Q: What is the target, and where is the site?

A: It is a MazG-like nucleotide pyrophosphohydrolase from an unclassified Weaselvirus, possibly one domain of it. The site spans two helical stretches and the loop between them.

Q: The target sequence is: MGIDIGQAHWAYGSFHRFRTRLAEAEGIDLNQMEGFQRPIGECARNSWTNDAGEDITILRPFLDHSDCDGELSWQECEQVVDRLAEILNEWAKASESEFDHDVYEGRVLVTEMRACINHKEALEFW

The starting binder, a nanobody, is: QVQLVESGGGLVQAGGSLRLSCAASGSVTSDNEMGWYRQAPGKQRELVAAIKGNGKIGYADSVKGRFTLSRDNAKNTVYLQMNSLKPEDTAVYYCNVYIDIIYWGQGTQVTVSS

Backbone model:
């Protein structure tokens, strides 16, 4: 089974790896962010907001989102899409492999986000 | 705007060959990545072959050694030479180019009979 976001598709584990890779481009270790259960006595996980109360990444609506249900509003897509596209272009330039699946499926996602923005429709996760 | 004109699909016997063409017009340059996806009924769309702006070419494992992608930069046209065709290659083949979104052609049917 996999994750569908509009016409974009990842195998289940591949979507988590995609978002982990994307967060890394923003200097974020996704697996250490708040919202994960921590053992008793451990320090708090990293916050999504800085000391000024601002999100540490413009990508938060996508990264801090359920992977298999819900939606992004078209406004959230508008917030996210340009930085997402920029990162994918950087990966495409750096890629040594013949295929970078994250680049190709990520660009389908960018296409879906821009369509949602143009039509003022939400982007659904399945 | 961007227009993609596909040709070359059809019906062919297993073991045969076809050559697909896709001419791009509008705001397309040789720096834009172009390629081919395919979709068989009831299956997910899959990337078949793509050529990057830097000229590097990638192929899906299922077609390596049988399919060859090339680009004529003067014409903004990509070609997919498909040899040793198998029934499992039967699909609608879609040309695409990435600029700020993916632009898709209308698709061309390839049918490989046994």
């Amino acid at each position: 089974m996999g994750i569908d976001i509009g016409q974009a598709h990842w195998a289940y584990g591949s979507f988590h790896r995609f978002r982990t890779r994307l967060a890394e481009a923003e200097g974020i270790d996704l697996n250490q962010m708040e919202g994960f259960q921590r053992p008793i006595g451990e320090c708090a996980r990293n916050s999504w907001t800085n000391d000024a109360g601002e999100d540490i990444t413009i990508l938060r609506p996508f990264l801090d989102h359920s992977d298999c249900d819900g939606e992004l509003s078209w406004q959230e897509c508008e917030q996210v899409v340009d930085r997402l596209a920029e990162i994918l272009n950087e990966w495409a330039k750096a890629s040594e492999s013949e295929f970078d699946h994250d680049v190709y499926e990520g660009r389908v996602l960018v296409t879906e986000m821009r369509a949602c923005i143009n039509h003022k429709e939400a982007l659904e996760f399945w | 705007q961007v227009q993609l004109v596909e040709s070359g699909g059809g019906l062919v016997q297993a073991g045969g060959s076809l050559r697909l063409s896709c001419a791009a017009s509008g705001s397309v340059t040789s720096d834009n990545e172009m390629g081919w996806y395919r979709q068989a009924p009831g299956k997910q769309r899959e990337l078949v072959a793509a050529i990057k702006g830097n000229g590097k070419i990638g192929y899906a494992d299922s077609v390596k050694g049988r399919f060859t992608l090339s680009r004529d930069n003067a014409k903004n046209t990509v070609y997919l030479q498909m040899n040793s065709l198998k029934p499992e290659d039967t699909a609608v083949y879609y040309c695409n180019v990435y600029i700020d979104i993916i632009y898709w052609g209308q698709g061309t049917q390839v049918t490989v009979s046994s």

How should I read what follows?

A: Structures and binding effects alike are computed, with no experimental test. Numbering is sequential along each chain. Mutations are always in the binder, and each candidate is compared with the incumbent, the best design so far.

Q: What about Lys56 to Tyr with Ile102 to Glu?

A: Lys56 grazes target Ser95, while Ile102 packs against target Arg107 and Val108, its backbone hydrogen-bonding to Thr111. Predicted affinity falls sharply. No reliable pose emerges, perhaps because a charge replaces hydrophobic packing.

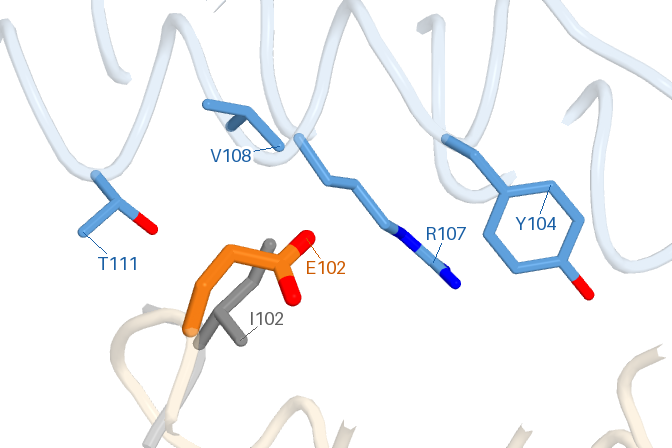
Ile102 to Glu, with the old side chain gray, the new one orange, and target Tyr104, Arg107, Val108 and Thr111 blue. Here and below, any dashes link polar atoms that lie close in one sampled model; only those that persist from model to model count as bonds in the text.

Q: And Lys56 to Arg with Tyr98 to Arg?

A: Lys56 brushes target Ser95, and Tyr98 rests on target Arg107. This candidate is expected to be a much weaker binder. Its placement is uncertain, and the new Arg98 may repel target Arg107.

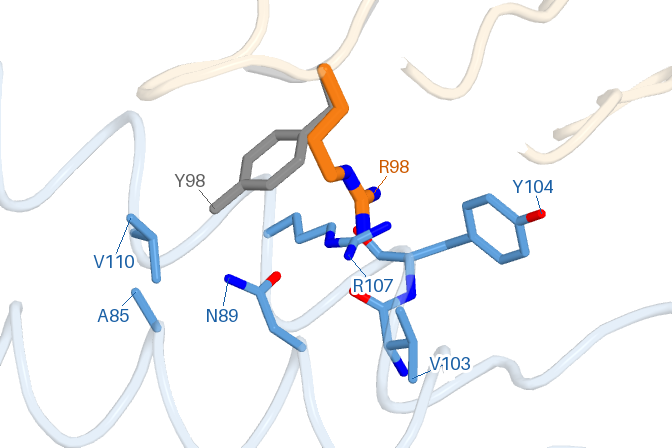
Tyr98 to Arg, laid onto the earlier pose near target Asn89 and Arg107.

Q: Gly58 to Val with Ile102 to Asp?

A: Gly58 skims target Glu98 and Phe99; Ile102 covers target Arg107 and Val108. Binding is far less likely, by the model. No dependable pose results, and a carboxylate at 102 is again suspect.

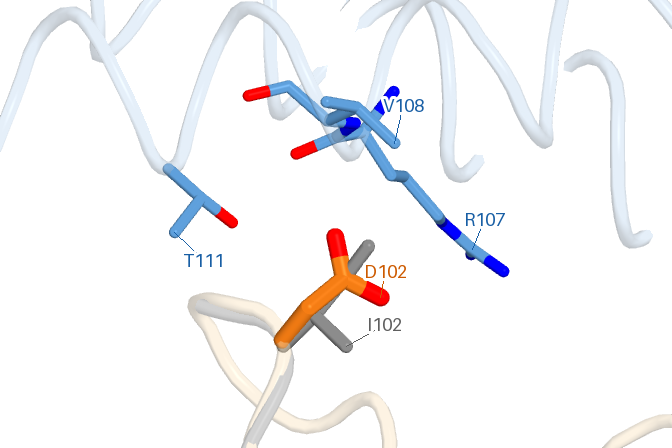
Ile102 to Asp, overlaid on the earlier pose beside target Arg107, Val108 and Thr111.

Q: What happens with Ala50 to Val and Ile102 to Asn?

A: Ala50 hardly reaches target Phe99, and Ile102 sits on target Arg107 and Val108. Predicted affinity falls steeply. Val50 meets target Tyr104, while Asn102 hydrogen-bonds to target Thr111 and the Arg107 backbone but leaves Val108. Polar bonds may not repay that lost packing.

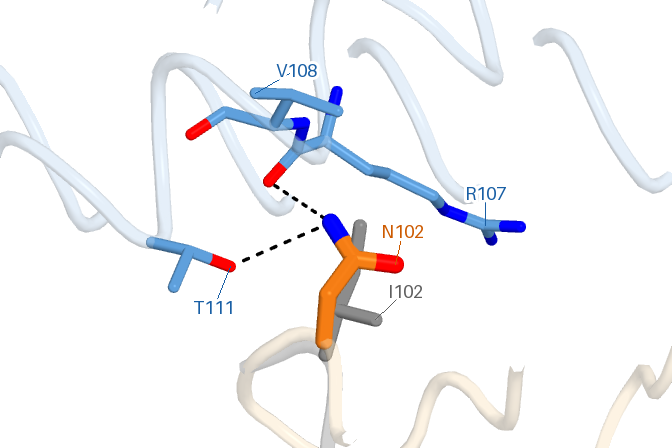
Ile102 to Asn beside target Arg107, Val108 and Thr111.

Q: Glu33 to Asp with Ile51 to Leu?

A: Glu33 forms a salt bridge with target Arg107; Ile51 has no lasting target contact. The candidate is expected to be a stronger binder and becomes the incumbent. Asp33 keeps the bridge and Leu51 stays off the target, so contacts don't explain the gain.

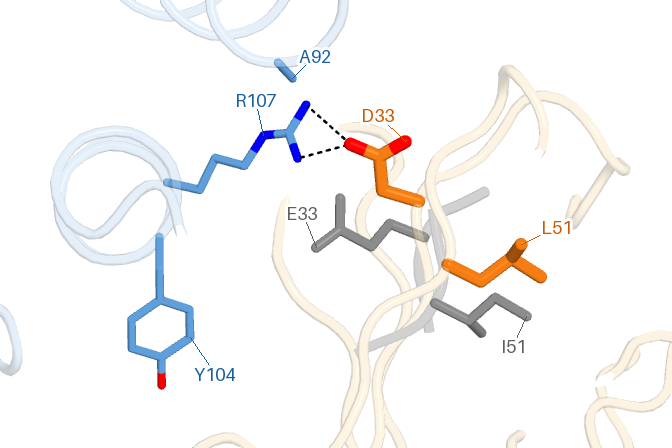
Glu33 to Asp and Ile51 to Leu, with target Ala92, Tyr104 and Arg107.

Q: How about Asp100 to Tyr with Ile102 to Leu?

A: Asp100's backbone hydrogen-bonds to target Arg114, and Ile102 lies against target Arg107 and Val108. Predicted affinity falls. Leu102 keeps those contacts, and Tyr100 adds packing and another hydrogen bond to Arg114. Losing a negative charge near that arginine might matter, but the cause is unclear.

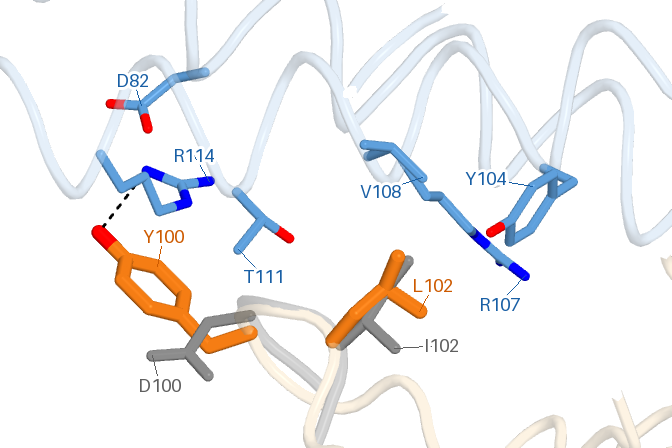
Ile102 to Leu and Asp100 to Tyr, with target Arg107, Val108 and Arg114.

Q: Gly58 to Ala with Tyr98 to Gly?

A: Gly58 lightly touches target Glu98 and Phe99, and Tyr98 leans on target Arg107. The model makes binding much less likely. It finds no convincing pose, plausibly because glycine removes the ring that covers Arg107.

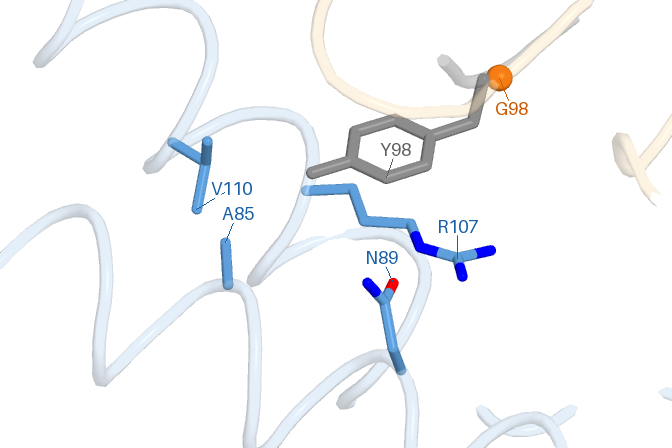
Tyr98 to Gly, placed on the earlier pose near target Asn89 and Arg107.

Q: And Gly58 to Glu with Asp100 to His?

A: Gly58 just reaches target Glu98 and Phe99; Asp100's backbone bonds to target Arg114. A far weaker binder is expected. His100 retains that bond, and Glu58 packs on both loop residues and hydrogen-bonds to Phe99's backbone. Its charge may nonetheless be unwelcome in this acidic loop.

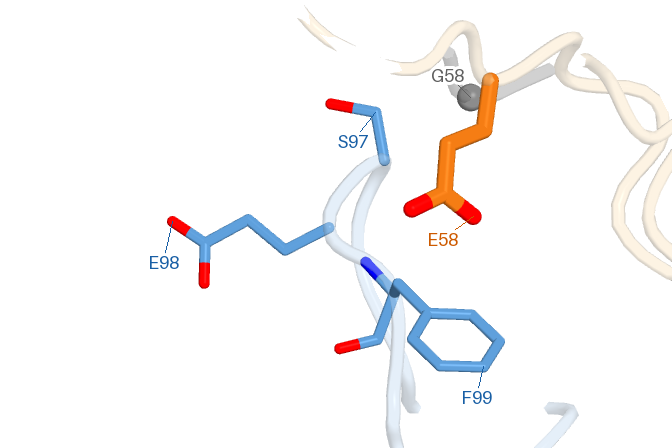
Gly58 to Glu beside target Ser97, Glu98 and Phe99.

Q: Tyr59 to Phe with Tyr98 to Gln?

A: Tyr59 grazes target Glu98 and Phe99, while Tyr98 packs against target Arg107. Predicted affinity falls a long way. The pose is unresolved; glutamine probably cannot supply the ring's broad surface.

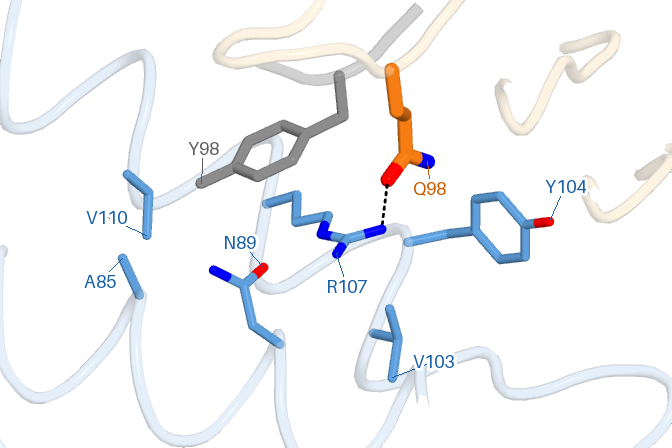
Tyr98 to Gln near target Asn89, Arg107 and Val110.

Q: What of Asp33 to Glu with Gly58 to Val?

A: Asp33 pairs with target Arg107, and Gly58 skims target Glu98 and Phe99. Predicted affinity rises, making this the incumbent. The restored Glu33 keeps the salt bridge, and Val58 packs on both loop residues, plausibly filling space without adding charge. That suggests Asp102 was the problem in the earlier Val58 candidate.

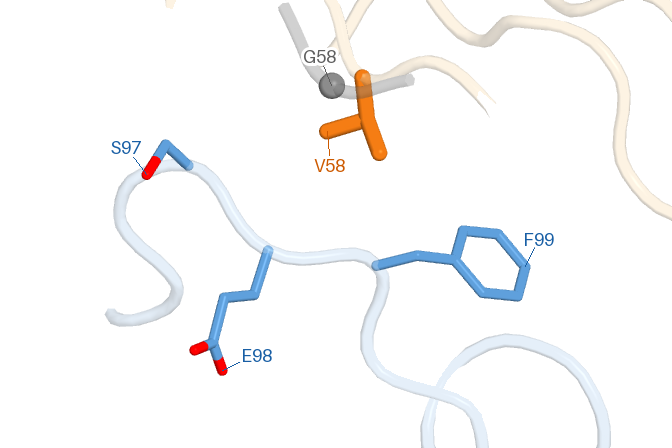
Gly58 to Val beside target Ser97, Glu98 and Phe99.

Q: Lys52 to Arg with Ile101 to Tyr?

A: Lys52 touches target Ser95 and hydrogen-bonds to its backbone; Ile101 packs against target Thr111 and Arg114. This one is far less likely to bind, by the model. No trustworthy pose appears, and either larger side chain might crowd the interface.

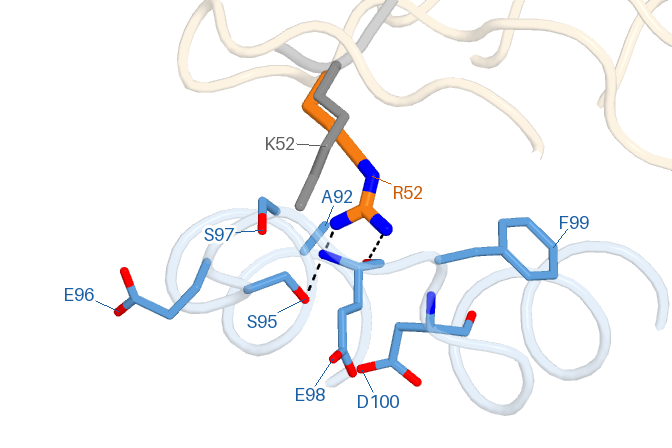
Lys52 to Arg near target Ser95, Glu96 and Glu98.

Q: Then Glu33 to Gln with Tyr98 to Asp?

A: Both original residues engage target Arg107, Glu33 by charge and Tyr98 by packing. The candidate is expected to be a much weaker binder. It has no settled pose, perhaps because the salt bridge and ring disappear together.

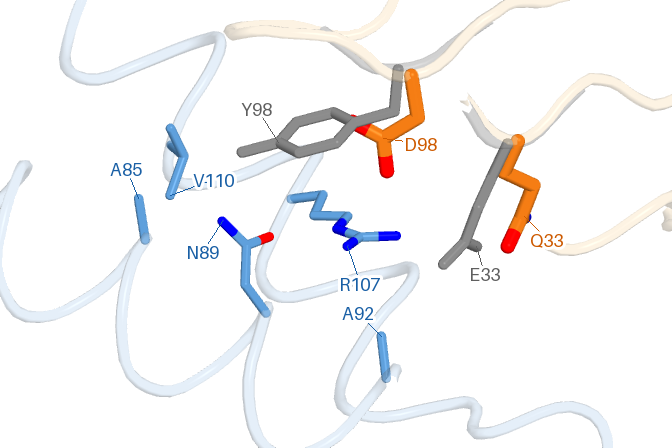
Tyr98 to Asp and Glu33 to Gln, laid onto the earlier pose around target Arg107.

Q: Tyr98 to Trp with Ile101 to Gln?

A: Tyr98 rests on target Arg107, and Ile101 on target Thr111 and Arg114. Binding is more likely, by the model, and both mutations enter the incumbent. Gln101 keeps the same partners. Trp98 packs against target Ala85, Arg107 and Val110 and hydrogen-bonds to Asn89. Its larger ring plausibly helps by spanning both helices, though neither mutation is tried alone.

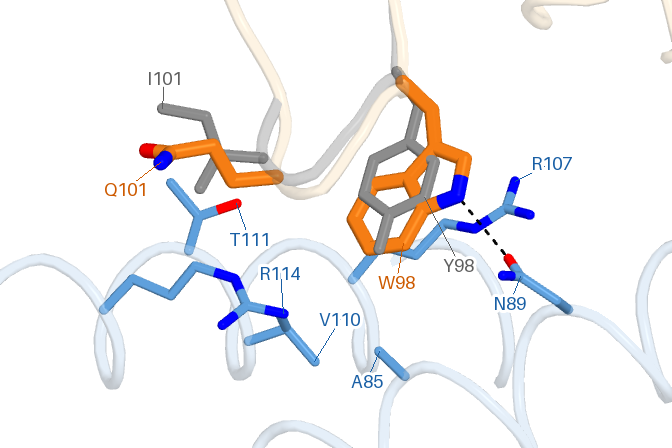
Tyr98 to Trp and Ile101 to Gln, with target Ala85, Asn89, Arg107, Val110, Thr111 and Arg114.

Q: Glu33 to Asp with Ile102 to Asn?

A: Glu33 bridges to target Arg107; Ile102 covers that residue and Val108. Predicted affinity falls heavily. The bridge survives, but Asn102 again trades Val108 for hydrogen bonds. Binder Tyr37, Trp98 and Trp104 also lose their hold on target Phe99, Ala85 and Tyr104, respectively. Since Asp33 is tolerated earlier, Asn102 is the likelier cause.

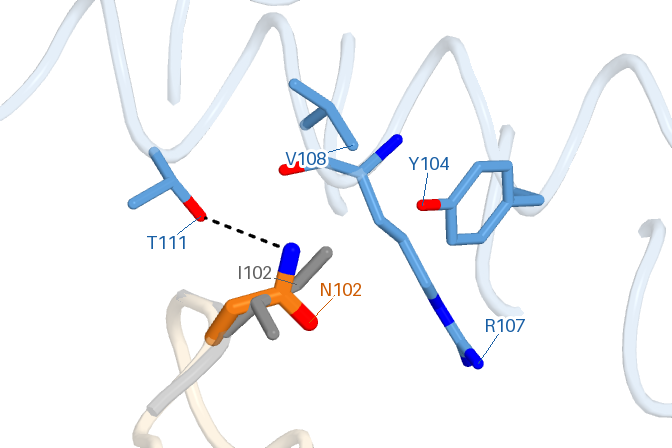
Ile102 to Asn among target Tyr104, Arg107, Val108 and Thr111.

Q: How does Asn54 to Asp with Asp100 to Arg fare?

A: Asn54 brushes target Glu96, and Asp100's backbone bonds to target Arg114. Predicted affinity is about unchanged, so the incumbent stays. Asp54 makes no steady contact. Arg100 keeps the backbone bond and forms a salt bridge with target Asp82, possibly offset by repulsion from Arg114. Binder Glu33 and Leu47 gain contacts with target Tyr104, while binder Tyr37 and Trp104 lose packing. Evidently position 100 need not be negative.

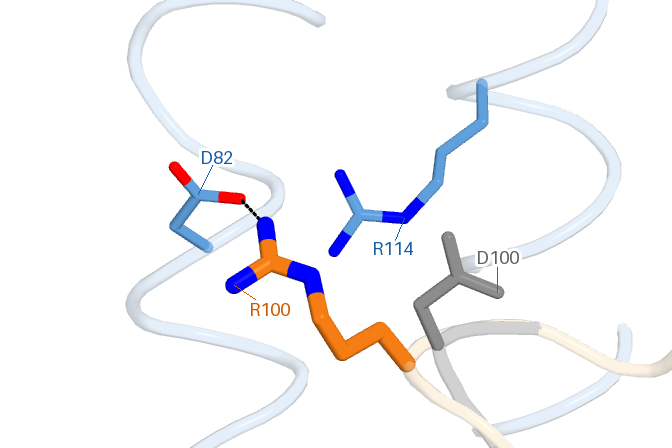
Asp100 to Arg with target Asp82 and Arg114.

Q: Lys52 to Phe with Ile102 to Val?

A: Lys52 now hydrogen-bonds to target Glu98's backbone, and Ile102 packs against target Arg107 and Val108. Expect a far weaker binder. Phe52 touches target Glu96 and Glu98 without that bond, Val102 no longer reaches Val108, and binder Tyr37 leaves target Phe99. Either mutation could be responsible.

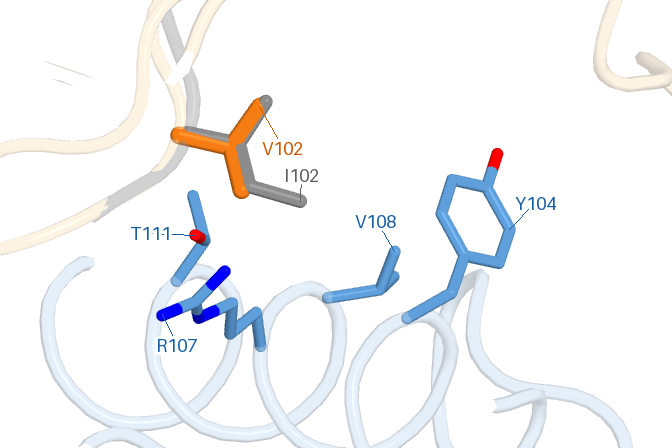
Ile102 to Val among target Tyr104, Arg107, Val108 and Thr111.

Q: And Val58 to Ala with Ile102 to Phe?

A: Val58 lies on target Glu98 and Phe99, and Ile102 on target Arg107 and Val108. By the model, binding is about equally likely, and the incumbent remains. Phe102 adds packing with target Tyr104 and Thr111, but Ala58 keeps only Phe99, and Trp98 loses target Ala85. Gains and losses may cancel.

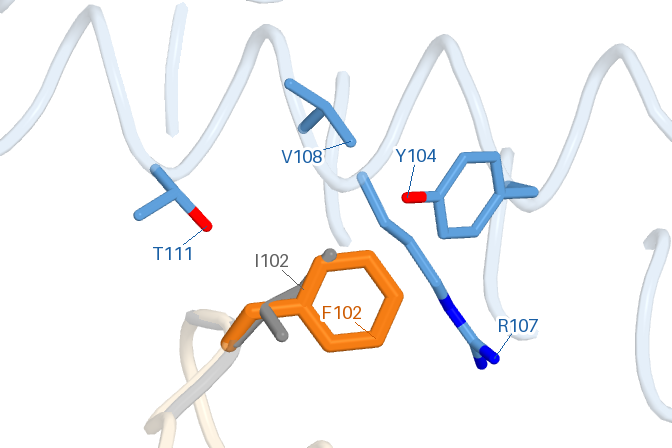
Ile102 to Phe among target Tyr104, Arg107, Val108 and Thr111.

Q: Which design is best overall?

A: The one carrying Ile51 to Leu, Gly58 to Val, Tyr98 to Trp and Ile101 to Gln. Its interface is confidently modeled, and it is expected to be a much stronger binder than the starting design.

Its sequence is: QVQLVESGGGLVQAGGSLRLSCAASGSVTSDNEMGWYRQAPGKQRELVAALKGNGKIVYADSVKGRFTLSRDNAKNTVYLQMNSLKPEDTAVYYCNVWIDQIYWGQGTQVTVSS

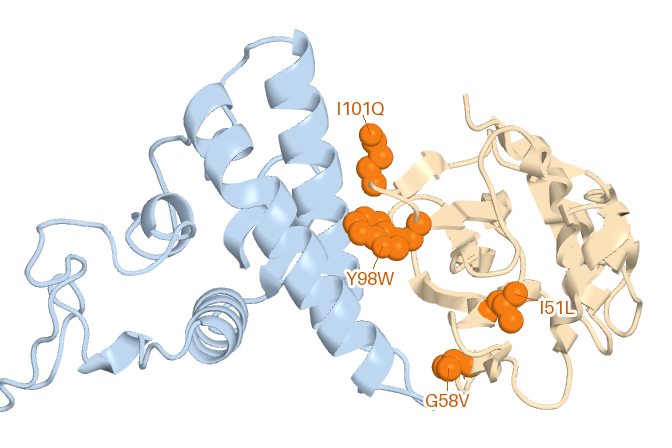
The final complex, target pale blue and binder pale orange, with side chains that differ from the start as orange spheres.

Q: What does this target want from a binder?

A: The predictions favor surrounding target Arg107 with an acid at binder position 33, a large aromatic at 98, preferably tryptophan, and a hydrophobic side chain at 102 that also reaches target Val108. Isoleucine serves there, and phenylalanine appears tolerated. The binder backbone at 100 and 102 bonds to target Arg114 and Thr111, with Gln101 packed against both.

At the target's loop, they favor binder Lys52 bonding to the backbone, and Val58, Leu47 and Tyr37 gathering around target Phe99. Binder Tyr37 and Trp104 cover target Tyr104.

They disfavor polar or acidic residues at binder position 102, losing the ring at 98, and probably an acid at 58 or replacing Lys52. Because mutations come in pairs, these preferences remain inferences.